Biochemist: The site on this actinomycete STAS domain-containing protein mixes leucines and an isoleucine with a histidine and several basic residues. How does a nanobody cover the greasy parts while satisfying the polar ones?

The target sequence is: MGMALVHVTRIGTQVVVRLTGELGDAASAELDRAFDEVRVLASSLVAVDLQDVELVEGAGLDFIARLHACWRVKLLNAPTGLRARLASTG

The starting nanobody is: EVQLVESGGGLVQAGESLRLSCAASGSISEIESAGWYRQPPGKQREGVAAILDDILILYAESVKGRFAISKANAKNTVYLQMNSLRPEDTAVYYCKVDDENGPYWGQGTQVTVSS

Structural biologist: Every structure and binding effect here comes from a model's prediction and assessment of the interface, and none is measured. Numbering runs sequentially along each chain, with no antibody scheme. At the start, the binder's CDR2 lies against target L61, I64, L75 and L86, while binder E32 and D53 form salt bridges in the target's R72 and K74 region. Framework Y37 and CDR3 gather around target H68.

Biochemist: The first trial pairs G35R in CDR1 with D98E in CDR3. What happens?

Structural biologist: Predicted affinity falls sharply. Binder G35 only grazes target H68, while D98 hydrogen-bonds to it and rests against target R72. The variant cannot be placed reliably, so its contacts are unknown. Arginine may crowd the site, or glutamate may overreach, but the two effects cannot be separated.

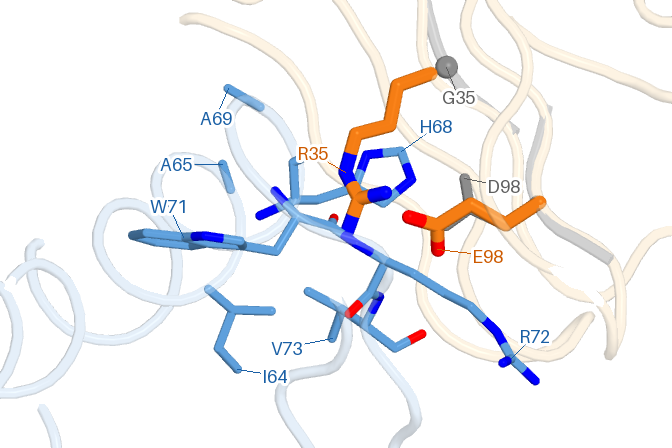
G35R and D98E overlaid on the earlier pose near target H68, W71 and R72, with old side chains gray, new ones orange and target residues blue. Dashes in these pictures mark polar contacts in a single prediction; the text goes by what most predictions agree on, which may be fewer bonds.

Biochemist: And D98N alone?

Structural biologist: It is a poorer predicted binder, again without a dependable pose. Asparagine keeps roughly the shape of aspartate but drops the charge, so I infer that a carboxylate is useful beside target H68 and R72.

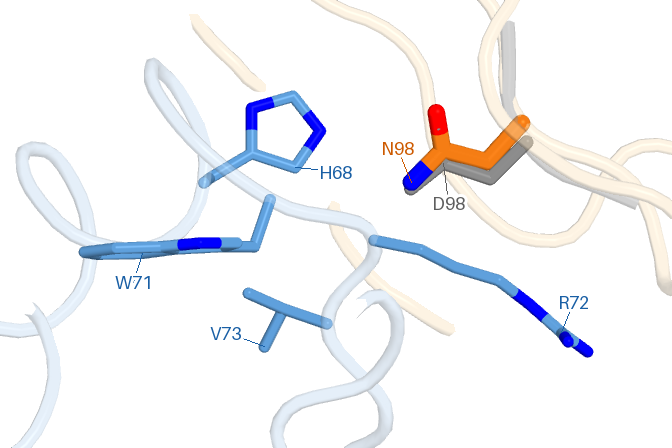
D98N with target H68, W71, R72 and V73.

Biochemist: What does L58G do in CDR2?

Structural biologist: The modelled interface deteriorates. Binder L58 covers L61, I64 and A65 on a target helix. The variant's placement is uncertain, but glycine has no side chain to cover that surface and may also loosen the backbone. The starting design remains the parent sequence.

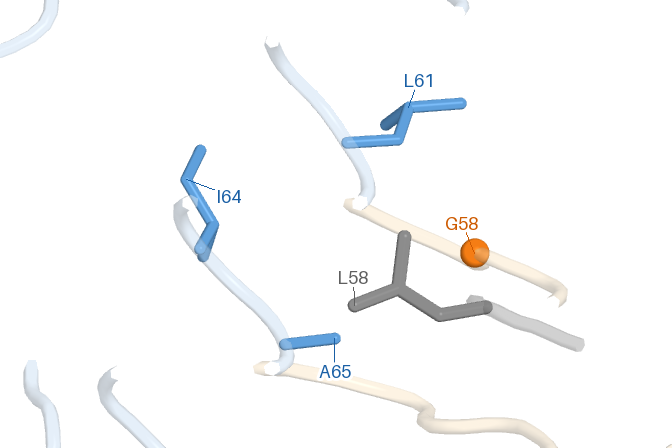
L58G beside target L61, I64 and A65.

Biochemist: How about I55W, also in CDR2?

Structural biologist: Predicted affinity rises steeply, and this becomes the parent sequence. Isoleucine touches target L75 and R83. Tryptophan keeps both and extends to target L50, A78 and L86. Its broad indole ring probably buries nonpolar surface that the smaller side chain leaves exposed.

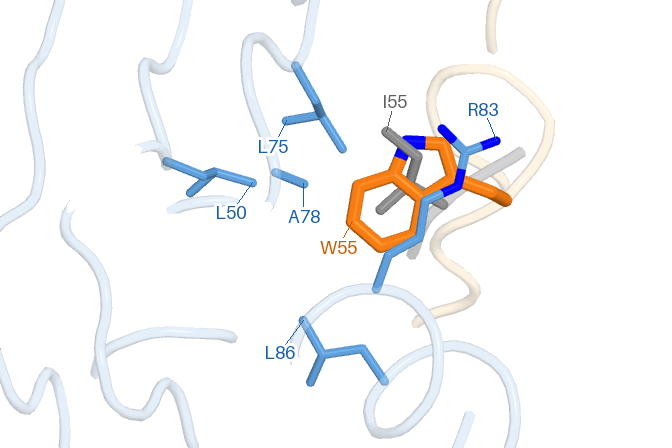
I55W among target L50, L75, A78, R83 and L86.

Biochemist: Next, G35T in CDR1 together with D99Y in CDR3?

Structural biologist: That is far inferior by the score, and no trustworthy pose emerges. In the parent sequence, G35 sits at the edge of target H68, and D99 hydrogen-bonds to target R72 through its backbone. Both poorly scoring variants at position 35 add bulk, hinting at limited room, but each carries another substitution that could be responsible.

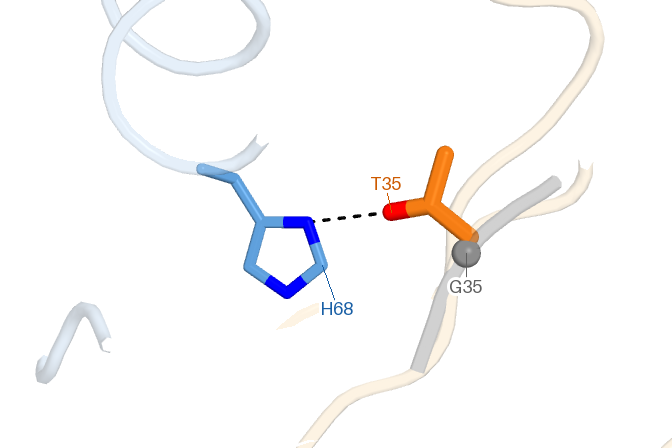
G35T next to target H68.

Biochemist: Does the small CDR2 change L52I matter?

Structural biologist: The score is essentially unchanged. Isoleucine retains leucine's contacts with target H68 and L75 and adds I64 and V73, while binder Y37 stops packing against H68. The gain and loss may cancel, and the parent sequence keeps its leucine.

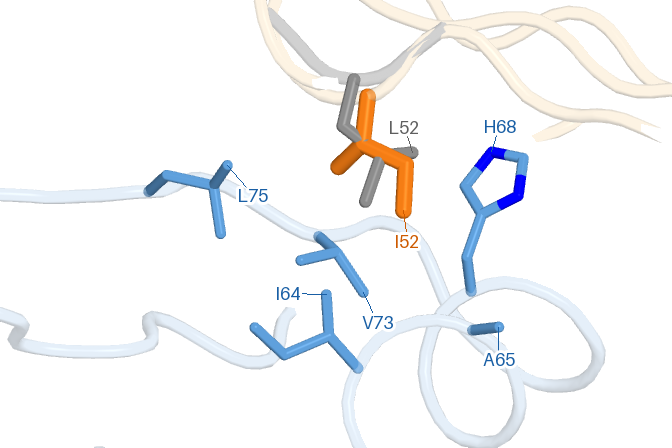
L52I with target I64, A65, H68, V73 and L75.

Biochemist: What if L52I comes with P103F in CDR3?

Structural biologist: The pair gives a better predicted binder, and both enter the parent sequence. Here I52 meets target H68 and L75, as leucine does. Proline hardly reaches target R72, whereas phenylalanine lies against both R72 and W71. Binder D98 also gains a hydrogen bond to the target V73 backbone. Since L52I alone is neutral, the likely contributor is the new ring, which suits aromatic and arginine neighbours.

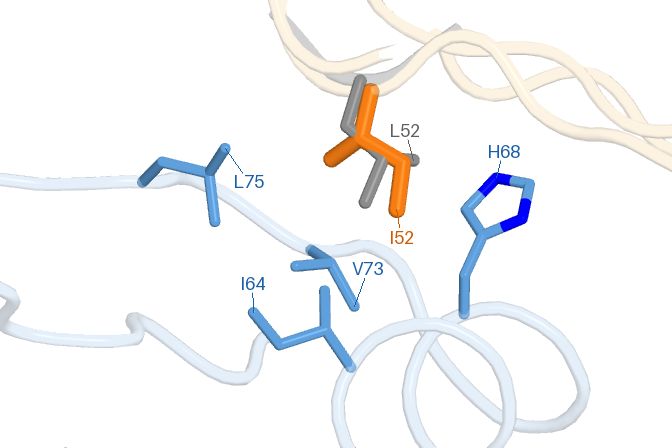
L52I with target I64, H68, V73 and L75.

Biochemist: And an aromatic ring in CDR1, with A34Y?

Structural biologist: Predicted affinity holds level, so it is not carried forward. Tyrosine, like alanine, only skims target H68. Binder E32 gains packing with target K74, and binder S33 with H68, but the ring itself finds little to hold.

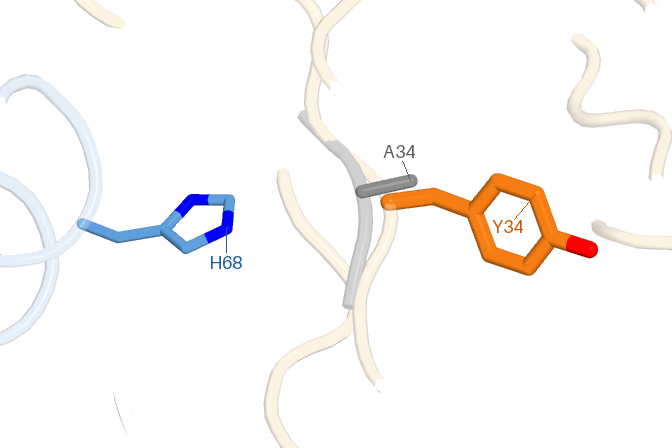
A34Y near target H68.

Biochemist: How does L56Q in CDR2 fare alongside D99E in CDR3?

Structural biologist: The modelled interface deteriorates badly. Binder L56 nestles against target I64, L75 and L86. Glutamine loses I64, and binder D53 loses its packing on L75. E99 keeps the backbone hydrogen bond to target R72. I suspect the polar amide among nonpolar side chains, though this trial alone cannot establish that.

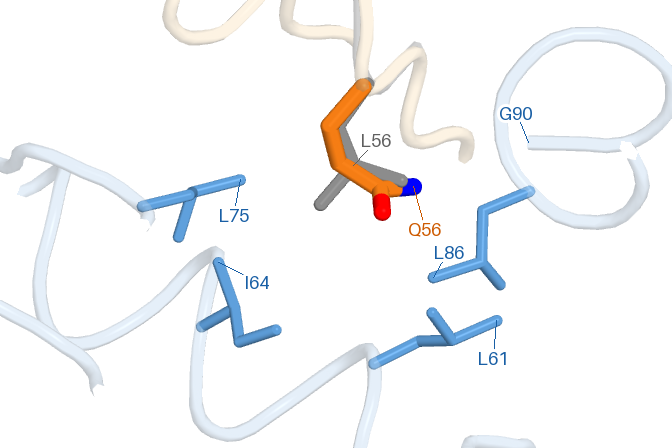
L56Q with target L61, I64, L75, L86 and G90.

Biochemist: What about S33R in CDR1 with L56V?

Structural biologist: It is a much poorer predicted binder, with no reliable placement. Binder S33 lightly brushes target H68 and V73, and an arginine there would bring positive charge toward target R72 and K74. Valine may be too short for the patch that L56 covers. Either could account for the loss.

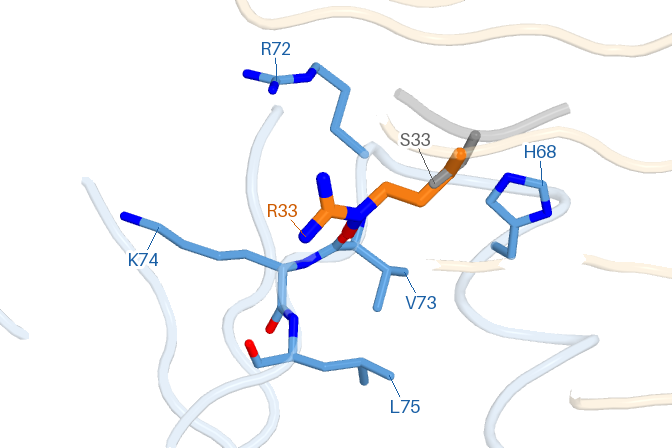
S33R near target H68, R72, V73, K74 and L75.

Biochemist: And D99E by itself?

Structural biologist: There is no appreciable change in the score, and the parent sequence stays. The bond to target R72 uses the binder's backbone, so it survives the longer side chain, although binder K96 loses a hydrogen bond to target H68. This points to L56Q as the main cause of the earlier pair's decline.

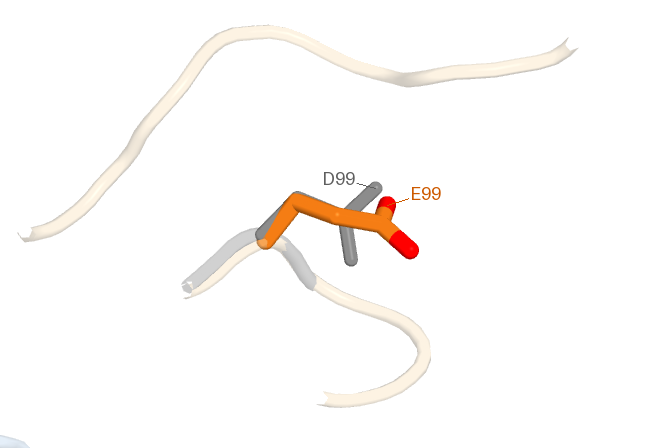
D99E, with no target residue close enough to be drawn.

Biochemist: What comes of K96S and D98H, both in CDR3?

Structural biologist: Predicted affinity falls a long way. Binder K96 hydrogen-bonds to the backbone of target H68 and W71, whereas serine scarcely reaches H68. H98 contacts H68 and bonds to its backbone, but gives up aspartate's links to target R72 and V73. Binder I52 gains target I64, yet Y37 and F103 lose contacts. The polar network seems to unravel, though I cannot divide the blame.

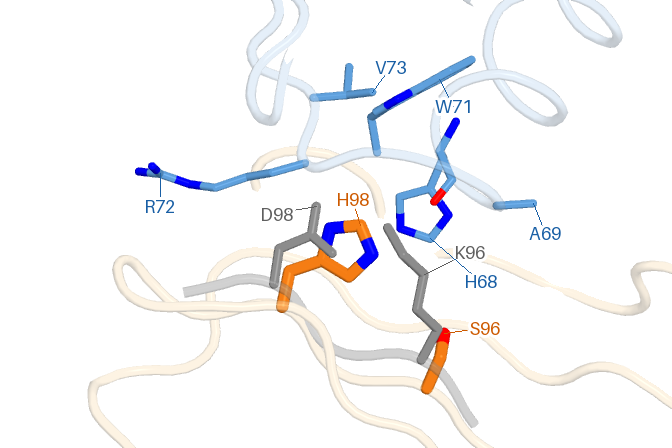
K96S and D98H with target H68, A69, W71, R72 and V73.

Biochemist: Suppose L58Y in CDR2 is combined with F103W in CDR3?

Structural biologist: The modelled interface improves, and both substitutions join the parent sequence. Y58 keeps target L61 and A65 and trades I64 for D62, a suitable hydrogen-bond partner for its hydroxyl. W103 retains target W71 and R72 and reaches S44. Among other shifts, binder I57 gains a backbone hydrogen bond with target L86, while binder L56 loses I64. Either larger ring could be helping, or both.

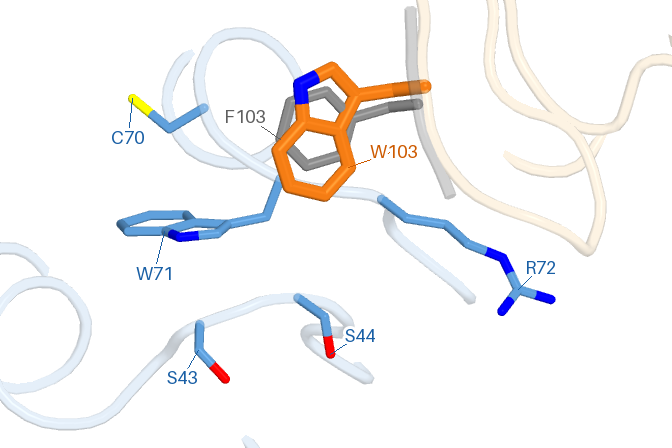
F103W with target S43, S44, C70, W71 and R72.

Biochemist: Back in CDR1, what does A34S do?

Structural biologist: The variant is about equal by the score and is not kept. Serine makes the same marginal contact with target H68 as alanine. With tyrosine also neutral, this position appears to contribute little.

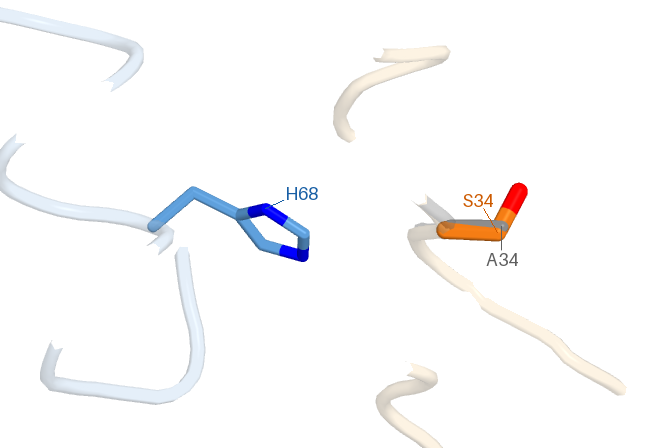
A34S near target H68.

Biochemist: And I52T in CDR2 with K96A in CDR3?

Structural biologist: Predicted affinity drops heavily, and the pose becomes uncertain. Binder I52 contacts target I64, H68, V73 and L75, a largely nonpolar surface that may suit threonine less. Alanine cannot replace the lysine's hydrogen bonds to the target H68 and W71 backbone. Both trials that shorten K96 fare badly, but neither isolates it.

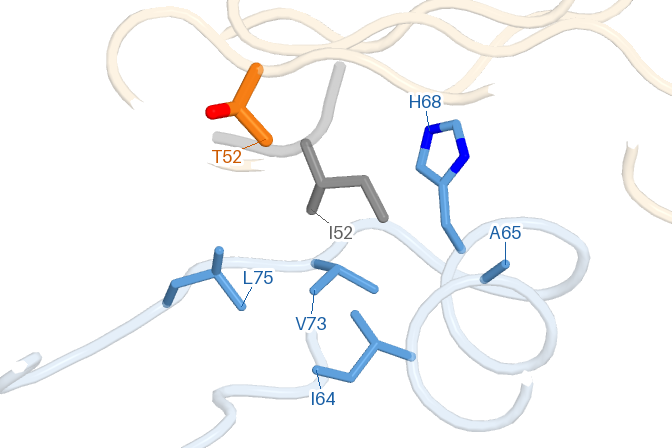
I52T overlaid on the earlier pose, with target I64, A65, H68, V73 and L75.

Biochemist: What if W55I and Y58L restore the original CDR2 residues at those positions?

Structural biologist: The result is markedly inferior by the score. I55 loses target L50 and A78, and L58 loses target D62. A new backbone hydrogen bond from I55 to target A87 and extra packing by binder L56 evidently fail to compensate. The earlier effect of I55W suggests that losing the indole matters, although the tyrosine's share is unresolved.

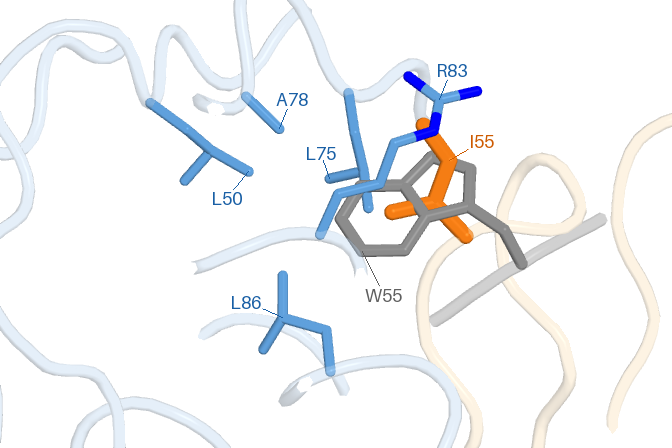
W55I among target L50, L75, A78, R83 and L86.

Biochemist: How does W55D alone compare?

Structural biologist: It is a poorer predicted binder. Aspartate forms a salt bridge with target R83 and a backbone hydrogen bond with A87, but abandons L50, L75, A78 and L86. The charge pair may offset some of the loss, yet broad coverage by the ring appears to be worth more. Tryptophan stays.

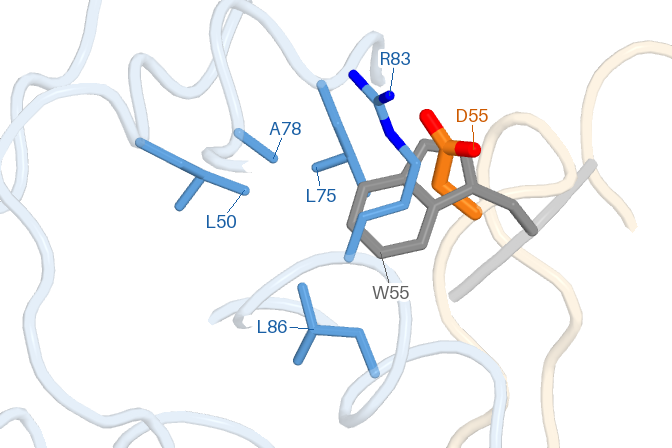
W55D with target L50, L75, A78, R83 and L86.

Biochemist: Which design comes out best overall?

Structural biologist: The one carrying L52I, I55W, L58Y and P103W, the last by way of phenylalanine. It is a far better predicted binder than the start, and its interface is modelled with confidence.

Its sequence is: EVQLVESGGGLVQAGESLRLSCAASGSISEIESAGWYRQPPGKQREGVAAIIDDWLIYYAESVKGRFAISKANAKNTVYLQMNSLRPEDTAVYYCKVDDENGWYWGQGTQVTVSS

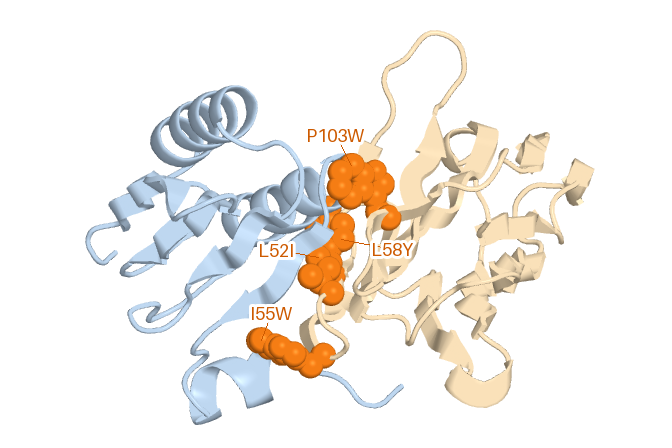
The whole final complex, with the target pale blue, the binder pale orange and side chains that differ from the start as orange spheres.

Biochemist: So what does this target want from a binder?

Structural biologist: The predictions favor broad nonpolar coverage from CDR2. The clearest case is tryptophan at binder position 55, spanning target L50, L75, A78, R83 and L86. Leucine or isoleucine serves at 52, leucine suits 56, and 58 needs a substantial side chain against the target helix, with tyrosine able to reach D62. In CDR3, they favor an aromatic ring at 103 against target W71 and R72.

They also favor keeping the polar contacts: binder D98 between target H68 and R72, and probably K96 reaching the target backbone. Binder Y37 at H68, and the acidic E32 and D53 facing R72 and K74, persist but are never varied. Binder position 34 is tolerant, and 99 accepts either acid.

The predictions argue against shrinking 55, stripping 58 to glycine, making 56 polar or neutralizing 98. On weaker evidence from paired substitutions, they also discourage bulk at 35, arginine at 33 and a short side chain at 96.